Mutating a minibinder against a YbjN domain protein

The binder covers a surface of strands, loops and neighbouring helices on a YbjN domain-containing protein from Sandarakinorhabdus cyanobacteriorum. It is a 75-residue minibinder with two main helices. Every structure and outcome here is a computed prediction, untested by experiment.

Target: MREVGYRAELAQDDLIKSGAGGLSFQITVFAGHSIQCWLGIGPTEPDDFSDTDVFAFNKKYRFAKSYVRIGDTGIRSIMLEQDFLFDVTLPDAAVKIREILDIWERSSAYLKTAMRNPALLQDETPKAE

Starting binder: HNYSYLDGDPNDPENKRRRRRAIRLILAGQEELRERRVADYRRRLRAILAAGGPDAAAEAERLYLEFREEMSGYQ

A model of the two together, with the target as the first chain:
């Protein structure tokens, strides 16, 4: 087994396509100041991670935002976005990028877990920082 | 996906240079995380084989399938 897994690739001047943990996601690099990691999971039915579940996810978890998007063809997707400030000119830029990617992977895993078991969103235990 | 009013001009040559460097760092960072997953898999496989229990082959297979899922993109 010489090569396994998804490799990140540049899709446009400002857009990287990648994947991890069974999810495909995109990273948009803005004009030198910020990075947005984002994905959509779908198709979903309205009672399959409902609008109320999305609200509960956003209430429970900090720093990332989730929302429902209905596409032009009526396909319902659950979106997740997480933005990071980033300065490529700083000496620790490579370390910061690895931290950003690690945080994003955890955020996307939290959504995937919540979508598999929305009852977890009713837990009153605060999210550890 | 969404652009902020706080972003600089994407056509400014300096911002283009910053963006290209950030992209290089992101691609490198994704590869490092991928390599870490491979190393973790190999370490866990070695532990299963060293323990040598009667179910070692089945355990190794389950670990492999878990690893392939972790390495996959959206399905």
């Amino acid at each position: 087994m010489r090569e396994v897994g998804y490799r990140a690739e540049l899709a446009q001047d400002d857009l990287i396509k990648s994947g991890a943990g069974g999810l495909s996601f995109q990273i948009t690099v803005f004009a030198g100041h910020s990075i947005q990691c984002w994905l959509g999971i779908g198709p979903t039915e309205p009672d399959d991670f409902s609008d109320t579940d999305v609200f509960a996810f956003n209430k429970k978890y900090r720093f990332a935002k989730s929302y429902v998007r209905i596409g032009d063809t009526g396909i319902r997707s659950i979106m997740l976005e997480q933005d990071f400030l980033f300065d490529v000119t700083l000496p620790d830029a490579a370390v910061k990028i690895r931290e950003i990617l690690d945080i994003w992977e955890r955020s996307s895993a939290y959504l995937k877990t919540a979508m598999r078991n929305p009852a977890l969103l009713q837990d009153e235990t605060p999210k550890a920082e | 996906h969404n652009y902020s009013y706080l972003d600089g001009d994407p056509n400014d040559p300096e911002n283009k240079r910053r963006r290209r460097r950030a992209i290089r760092l992101i691609l490198a960072g994704q590869e490092e995380l991928r390599e870490r997953r491979v190393a973790d898999y190999r370490r866990r496989l070695r532990a299963i084989l060293a323990a040598g229990g009667p179910d070692a082959a089945a355990e190794a297979e389950r670990l492999y399938l878990e690893f392939r899922e972790e390495m996959s993109g959206y399905q």

Each step mutates the parent sequence, meaning the best design so far, and is compared with it. Mutated residues always belong to the binder.

1. Q: What happens with Leu25 to Tyr and Arg37 to Lys in the first helix, plus Gln75 to Tyr at the tail?

A: Predicted affinity holds level, so the parent sequence stays. Tyr25 keeps leucine's contacts with target Ala93, Ala94 and Ile97 and adds Phe86 and Val88. Lys37 preserves the salt bridge to target Glu105, and Tyr75 newly reaches target Lys17. Losses elsewhere, including binder Glu31's salt bridge to target Arg7, may offset these additions.

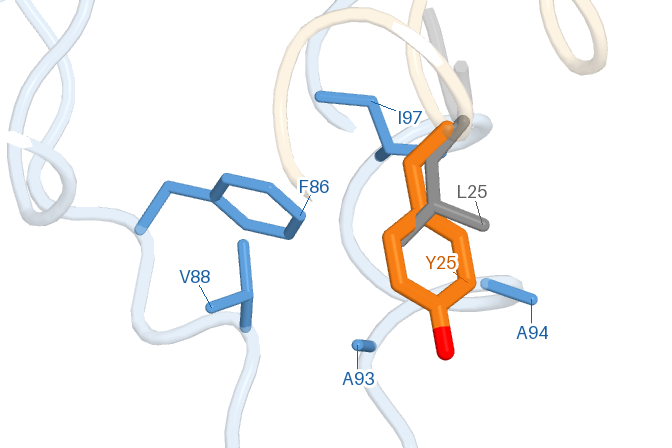
Leu25 to Tyr, with the old side chain gray, the new one orange, and target Phe86, Val88, Ala93, Ala94 and Ile97 blue. Here and below, any dashes link polar atoms that lie close in one sampled model; some don't hold up in repeat predictions, and the text doesn't count them.

2. Q: How does Val38 to Ile, farther along the first helix, fare?

A: Computed binding is essentially unchanged, and the mutation is dropped. Neither side chain settles against the target, so the extra carbon apparently has nothing to grip.

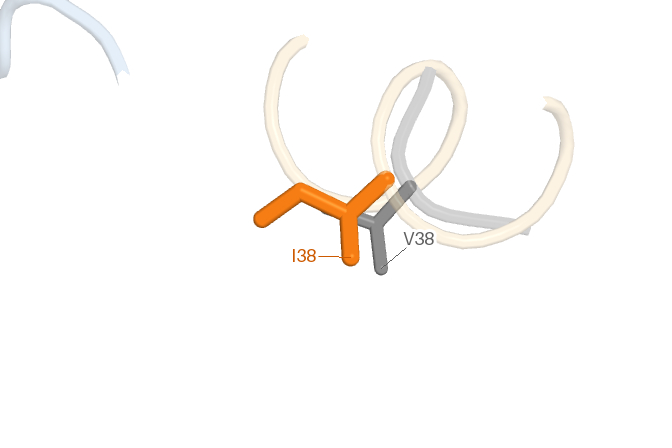
Val38 to Ile, with no target residue near enough to draw.

3. Q: What follows from Asp7 to Asn in the opening loop, with Arg19 to Lys and Ala22 to Met in the first helix?

A: The variant ties in silico and is set aside. Met22 extends beyond alanine's contact with target Phe86 to Val29, Val88 and the stretch from Gly32 to Ile35. Lys19 trades contact with target Asp14 for a salt bridge to Asp13, while Asn7 loses the hydrogen bond to target Ser34. Position 22 evidently has room for a flexible side chain.

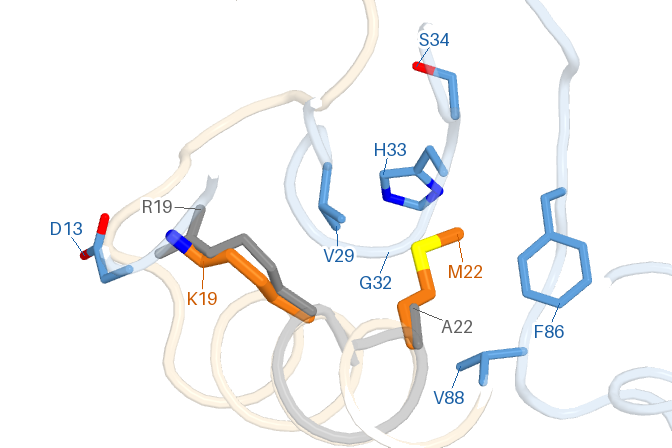
Ala22 to Met and Arg19 to Lys, with target Asp13, Val29, Gly32, His33, Ser34, Phe86 and Val88.

4. Q: What does Ile23 to Val do, midway along the first helix?

A: It is equivalent by the score, leaving the parent sequence in place. Valine still meets target Leu10 and Ile16 but no longer reaches target Val29. A smaller hydrophobic side chain seems sufficient here.

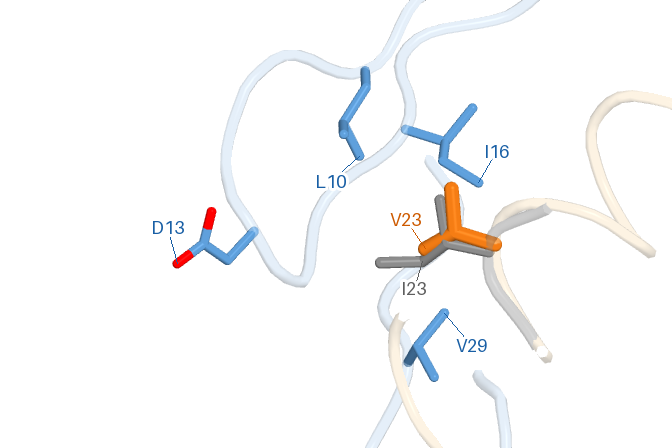
Ile23 to Val, with target Leu10, Asp13, Ile16 and Val29.

5. Q: And Leu27 to Lys, one turn along?

A: Predicted affinity stays about the same, and lysine is not adopted. Leucine lies against target Ala8, Glu9 and Ile16, whereas lysine finds no lasting partner. Those contacts appear dispensable, perhaps because this is an edge where a charge can remain in water.

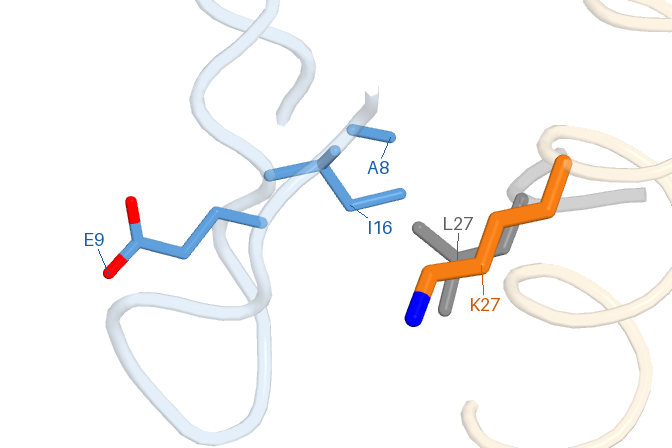
Leu27 to Lys, with target Ala8, Glu9 and Ile16.

6. Q: How do Arg19 to Ile, Ile23 to Leu and Glu31 to Arg act together in the first helix?

A: Computed binding remains level, and none is kept. Ile19 adds target Ala31 to the contacts arginine makes, and Leu23 adds target Asp14 to those of isoleucine. Arg31 gives up the salt bridge to target Arg7, as expected from reversing the charge. Either that bridge matters little or the new packing compensates.

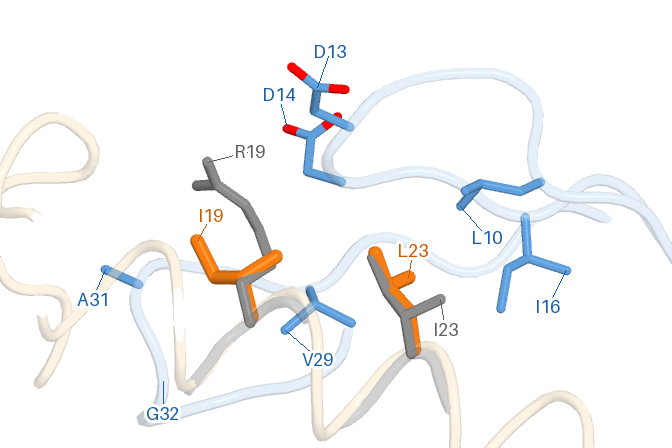
Ile23 to Leu and Arg19 to Ile, with target Leu10, Asp13, Asp14, Ile16, Val29, Ala31 and Gly32.

7. Q: What comes of Ala22 to Val and Ile26 to Lys in the first helix, with Glu70 to Tyr in the second?

A: Predicted affinity falls steeply, and the variant is discarded. It cannot be placed reliably on the target, so its contacts are unknown. In the parent sequence, Ala22 touches target Phe86, Glu70 forms a backbone hydrogen bond with target Gly21, and Ile26 nestles among target Ile16, Ile27, Ile35 and Ile97. Burying lysine's charge in that oily pocket is a plausible cause, though the other mutations may contribute.

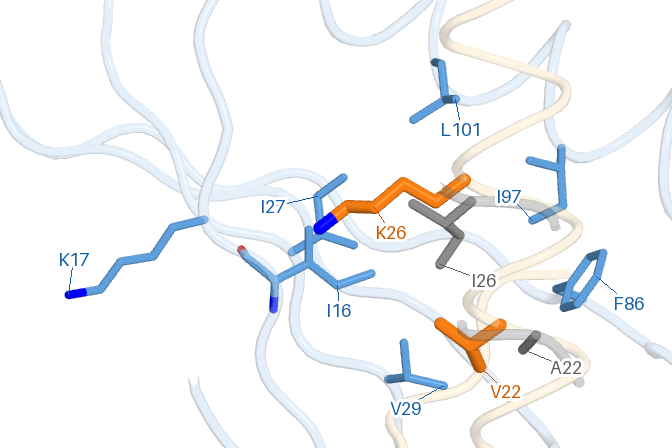
Ile26 to Lys and Ala22 to Val laid onto the earlier design's pose, with target Ile16, Lys17, Ile27, Val29, Phe86, Ile97 and Leu101.

8. Q: What about Ile23 to Val, Gly29 to Val and Arg37 to Lys, all in the first helix?

A: The variant outperforms in silico and becomes the parent sequence, carrying all three mutations forward. Gly29 only grazes target Arg98 and Leu101, but the binder's new Val29 rests against target Ala94, Ile97 and Arg98, plausibly filling a gap. Val23 retains isoleucine's contacts, and Lys37 keeps the bridge to target Glu105. Position 29 shows the clearest new packing, but it is never changed alone, so the credit belongs to the combination.

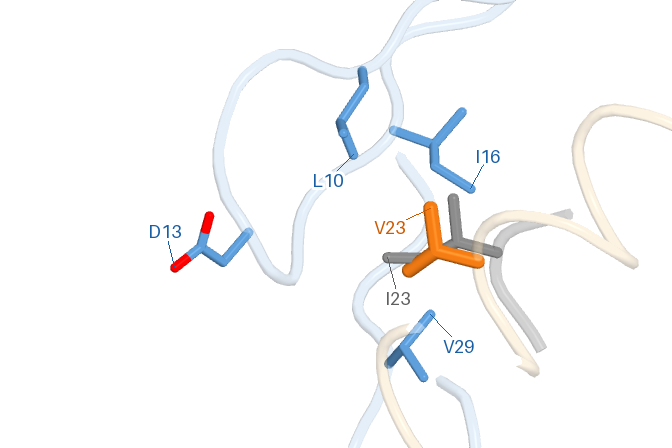
Ile23 to Val, with target Leu10, Asp13, Ile16 and Val29.

9. Q: How does Leu6 to Met in the opening loop compare?

A: The two are comparable by the score, and leucine stays. It merely brushes target His33, and methionine makes no persistent contact, suggesting that this position contributes little.

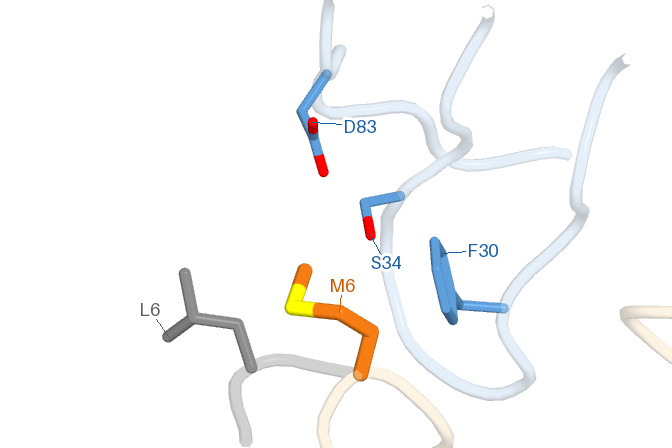
Leu6 to Met, with the old binder laid onto the new pose, near target Phe30, Ser34 and Asp83.

10. Q: What results from Leu25 to Trp in the first helix, Met71 to Leu in the second, and Ser72 to Trp just beyond it?

A: Computed binding goes down, so all are rejected. Trp25 keeps target Ala94 and Ile97 but loses Ala93. Leu71 still touches target Gly5 but loses both the packing and the backbone hydrogen bond with Tyr6. Trp72 only skims the surface, without serine's backbone bond to target Gly22. The new side chains may disturb this close backbone pairing, but their separate effects are unresolved.

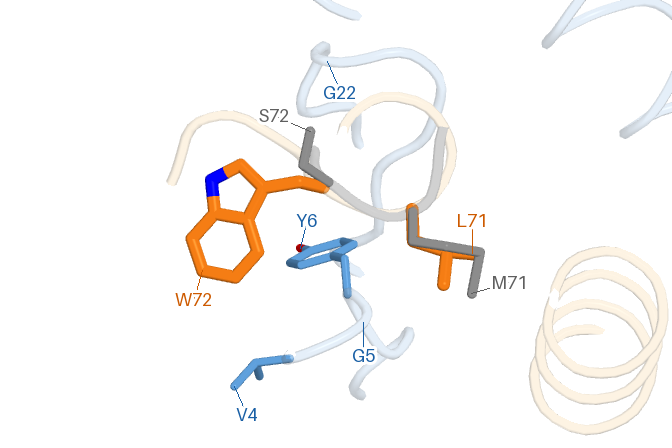
Ser72 to Trp and Met71 to Leu, with target Val4, Gly5, Tyr6 and Gly22.

11. Q: What is the effect of Arg18 to Asn, early in the first helix?

A: Predicted affinity is steady, and the parent sequence is retained. Asparagine still touches target Val88 but gives up the salt bridge to Asp87 and the hydrogen bond to His33. A new backbone bond between binder Gly8 and target Ala31 may compensate, or the lost bonds may be worth little in competition with water.

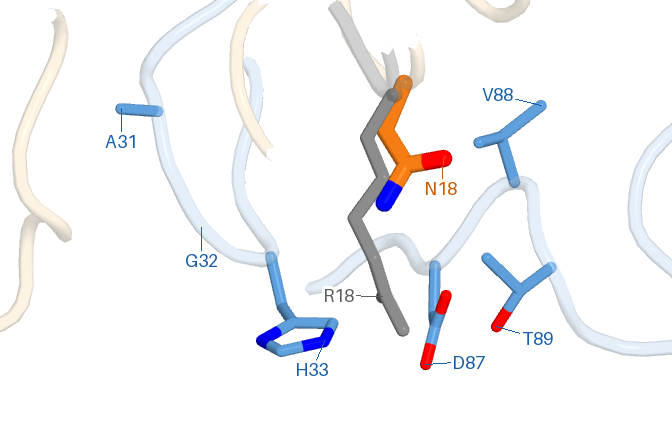
Arg18 to Asn, with target Ala31, Gly32, His33, Asp87, Val88 and Thr89.

12. Q: Back in the opening loop, how does Leu6 to Phe perform?

A: It matches the parent sequence in silico and is not carried forward. Like methionine, the ring gains no stable hold on the target, so added hydrophobic bulk seems to go unused here.

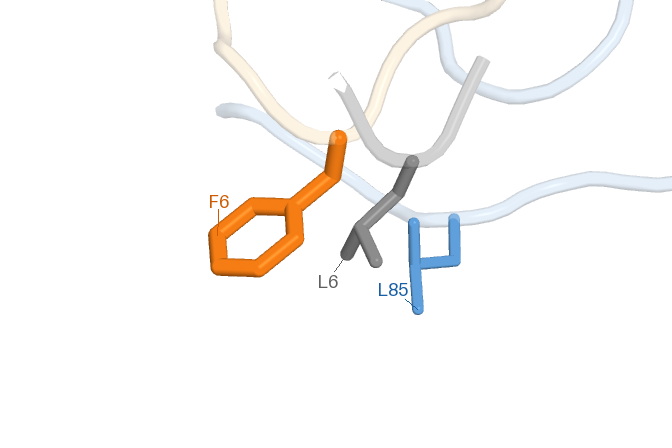
Leu6 to Phe, with target Leu85.

13. Q: What does Ile26 to Trp do in the middle of the first helix?

A: Predicted affinity rises, and this variant becomes the parent sequence. Tryptophan keeps the current isoleucine's contacts with target Ile16, Ile27 and Ile97 and also reaches Ile35, Ile100 and Leu101. As the sole mutation it accounts for the gain, probably because its broad ring fills the hydrophobic pocket more completely. The gain comes even though binder Lys37 loses its salt bridge to target Glu105.

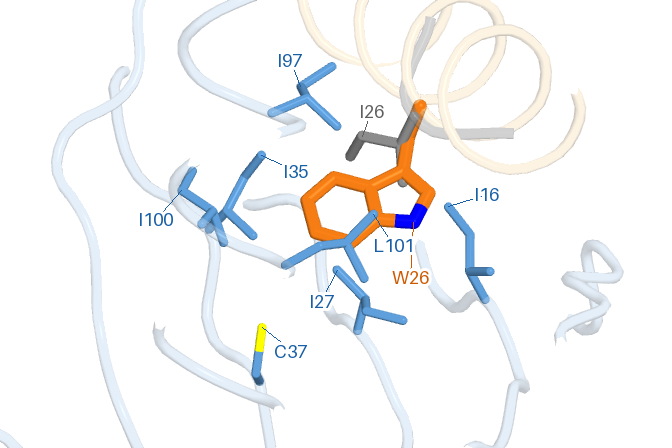
Ile26 to Trp, with target Ile16, Ile27, Ile35, Cys37, Ile97, Ile100 and Leu101.

14. Q: How do Arg21 to Glu, Leu27 to Gly and Val38 to Arg fare in the first helix?

A: The variant is far inferior by the score and is dropped. Glu21 touches target Val88 just as arginine does, Gly27 loses target Ala8 and Ile16, and position 38 remains out of contact. Lysine shed leucine's contacts harmlessly in step 5, so their loss is an incomplete explanation. Glycine may destabilize the helix beside binder Trp26, but the cause is not isolated.

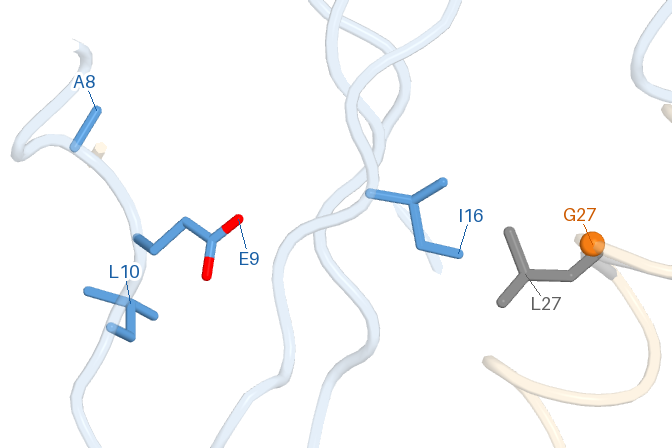
Leu27 to Gly, with target Ala8, Glu9, Leu10 and Ile16.

15. Q: What happens with Val38 to His alone?

A: It underperforms in silico, so valine remains. Histidine makes a hydrogen bond to target Glu3, which valine cannot offer. Meanwhile binder Arg18, Gln30 and Leu33 lose contact with target Val88, Tyr6 and Arg98, respectively. A small shift of the helix might outweigh the new bond, though the contacts do not establish this.

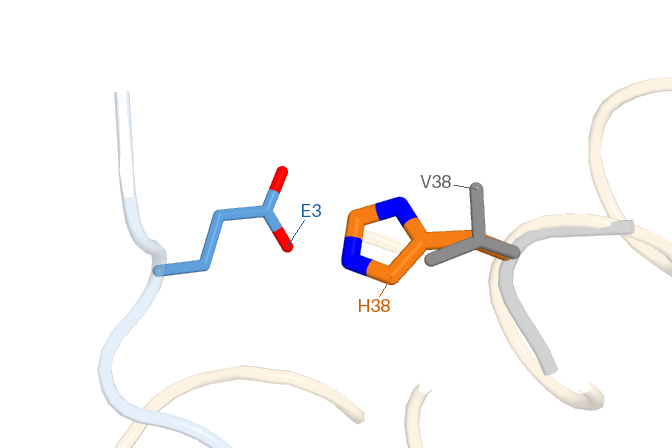
Val38 to His, with target Glu3.

16. Q: What follows from Asn15 to His and Val29 to Ile in the first helix, with Ser72 to Gly in the tail?

A: Computed binding goes down sharply, and the parent sequence stands. His15 keeps contact with target Ala31, and Ile29 adds target Arg98 to Ala94 and Ile97. Gly72 retains backbone bonds to target Ala20 and Gly22 but loses the one to Gly21, along with serine's side-chain bond to Gly22. A looser tail is possible, but these modest changes do not clearly explain so large a fall.

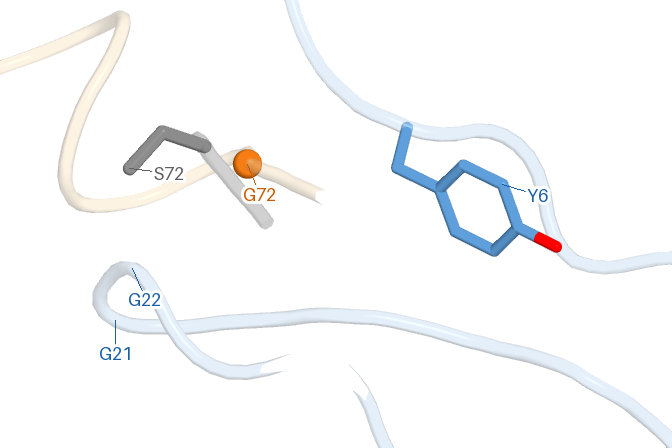
Ser72 to Gly, with target Tyr6, Gly21 and Gly22.

The best design is that of step 13, combining Ile23 to Val, Ile26 to Trp, Gly29 to Val and Arg37 to Lys. It is far superior to the start by the score, and its interface is predicted with confidence.

Final binder: HNYSYLDGDPNDPENKRRRRRAVRLWLAVQEELRERKVADYRRRLRAILAAGGPDAAAEAERLYLEFREEMSGYQ

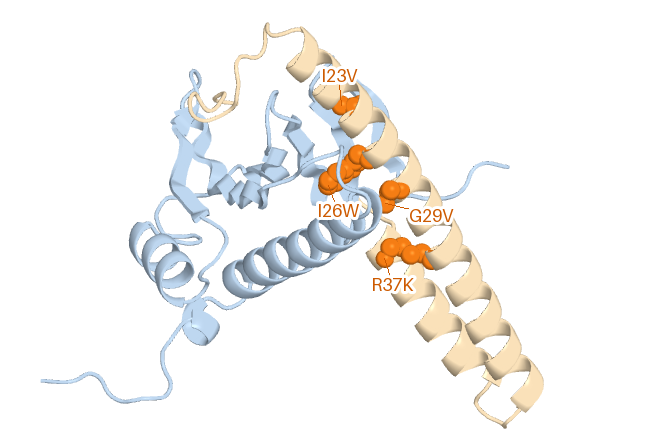
The final complex, with the target pale blue, the binder pale orange, and side chains that differ from the start as orange spheres.

For this target, the predictions favor a helix with a hydrophobic face, anchored by a large aromatic at binder position 26 in the pocket between target Ile16, Ile27, Ile35, Ile97, Ile100 and Leu101. Around it, the best design places small hydrophobic side chains at 22 and 23, and Leu25 and Val29 against target Ala94 and Ile97. A second hold comes from the backbone of binder residues 69 to 72, which pairs with target Tyr6 and Ala20 to Gly22. Keeping Met71 and Ser72 looks prudent, since both variants that change Ser72 score lower.

Binder position 6 tolerates other hydrophobic residues, and the salt bridges from positions 18, 31 and 37 appear expendable. The predictions argue against histidine at 38 and, on evidence from combined mutations only, against a buried charge at 26, glycine at 27, and tryptophan or glycine at 72.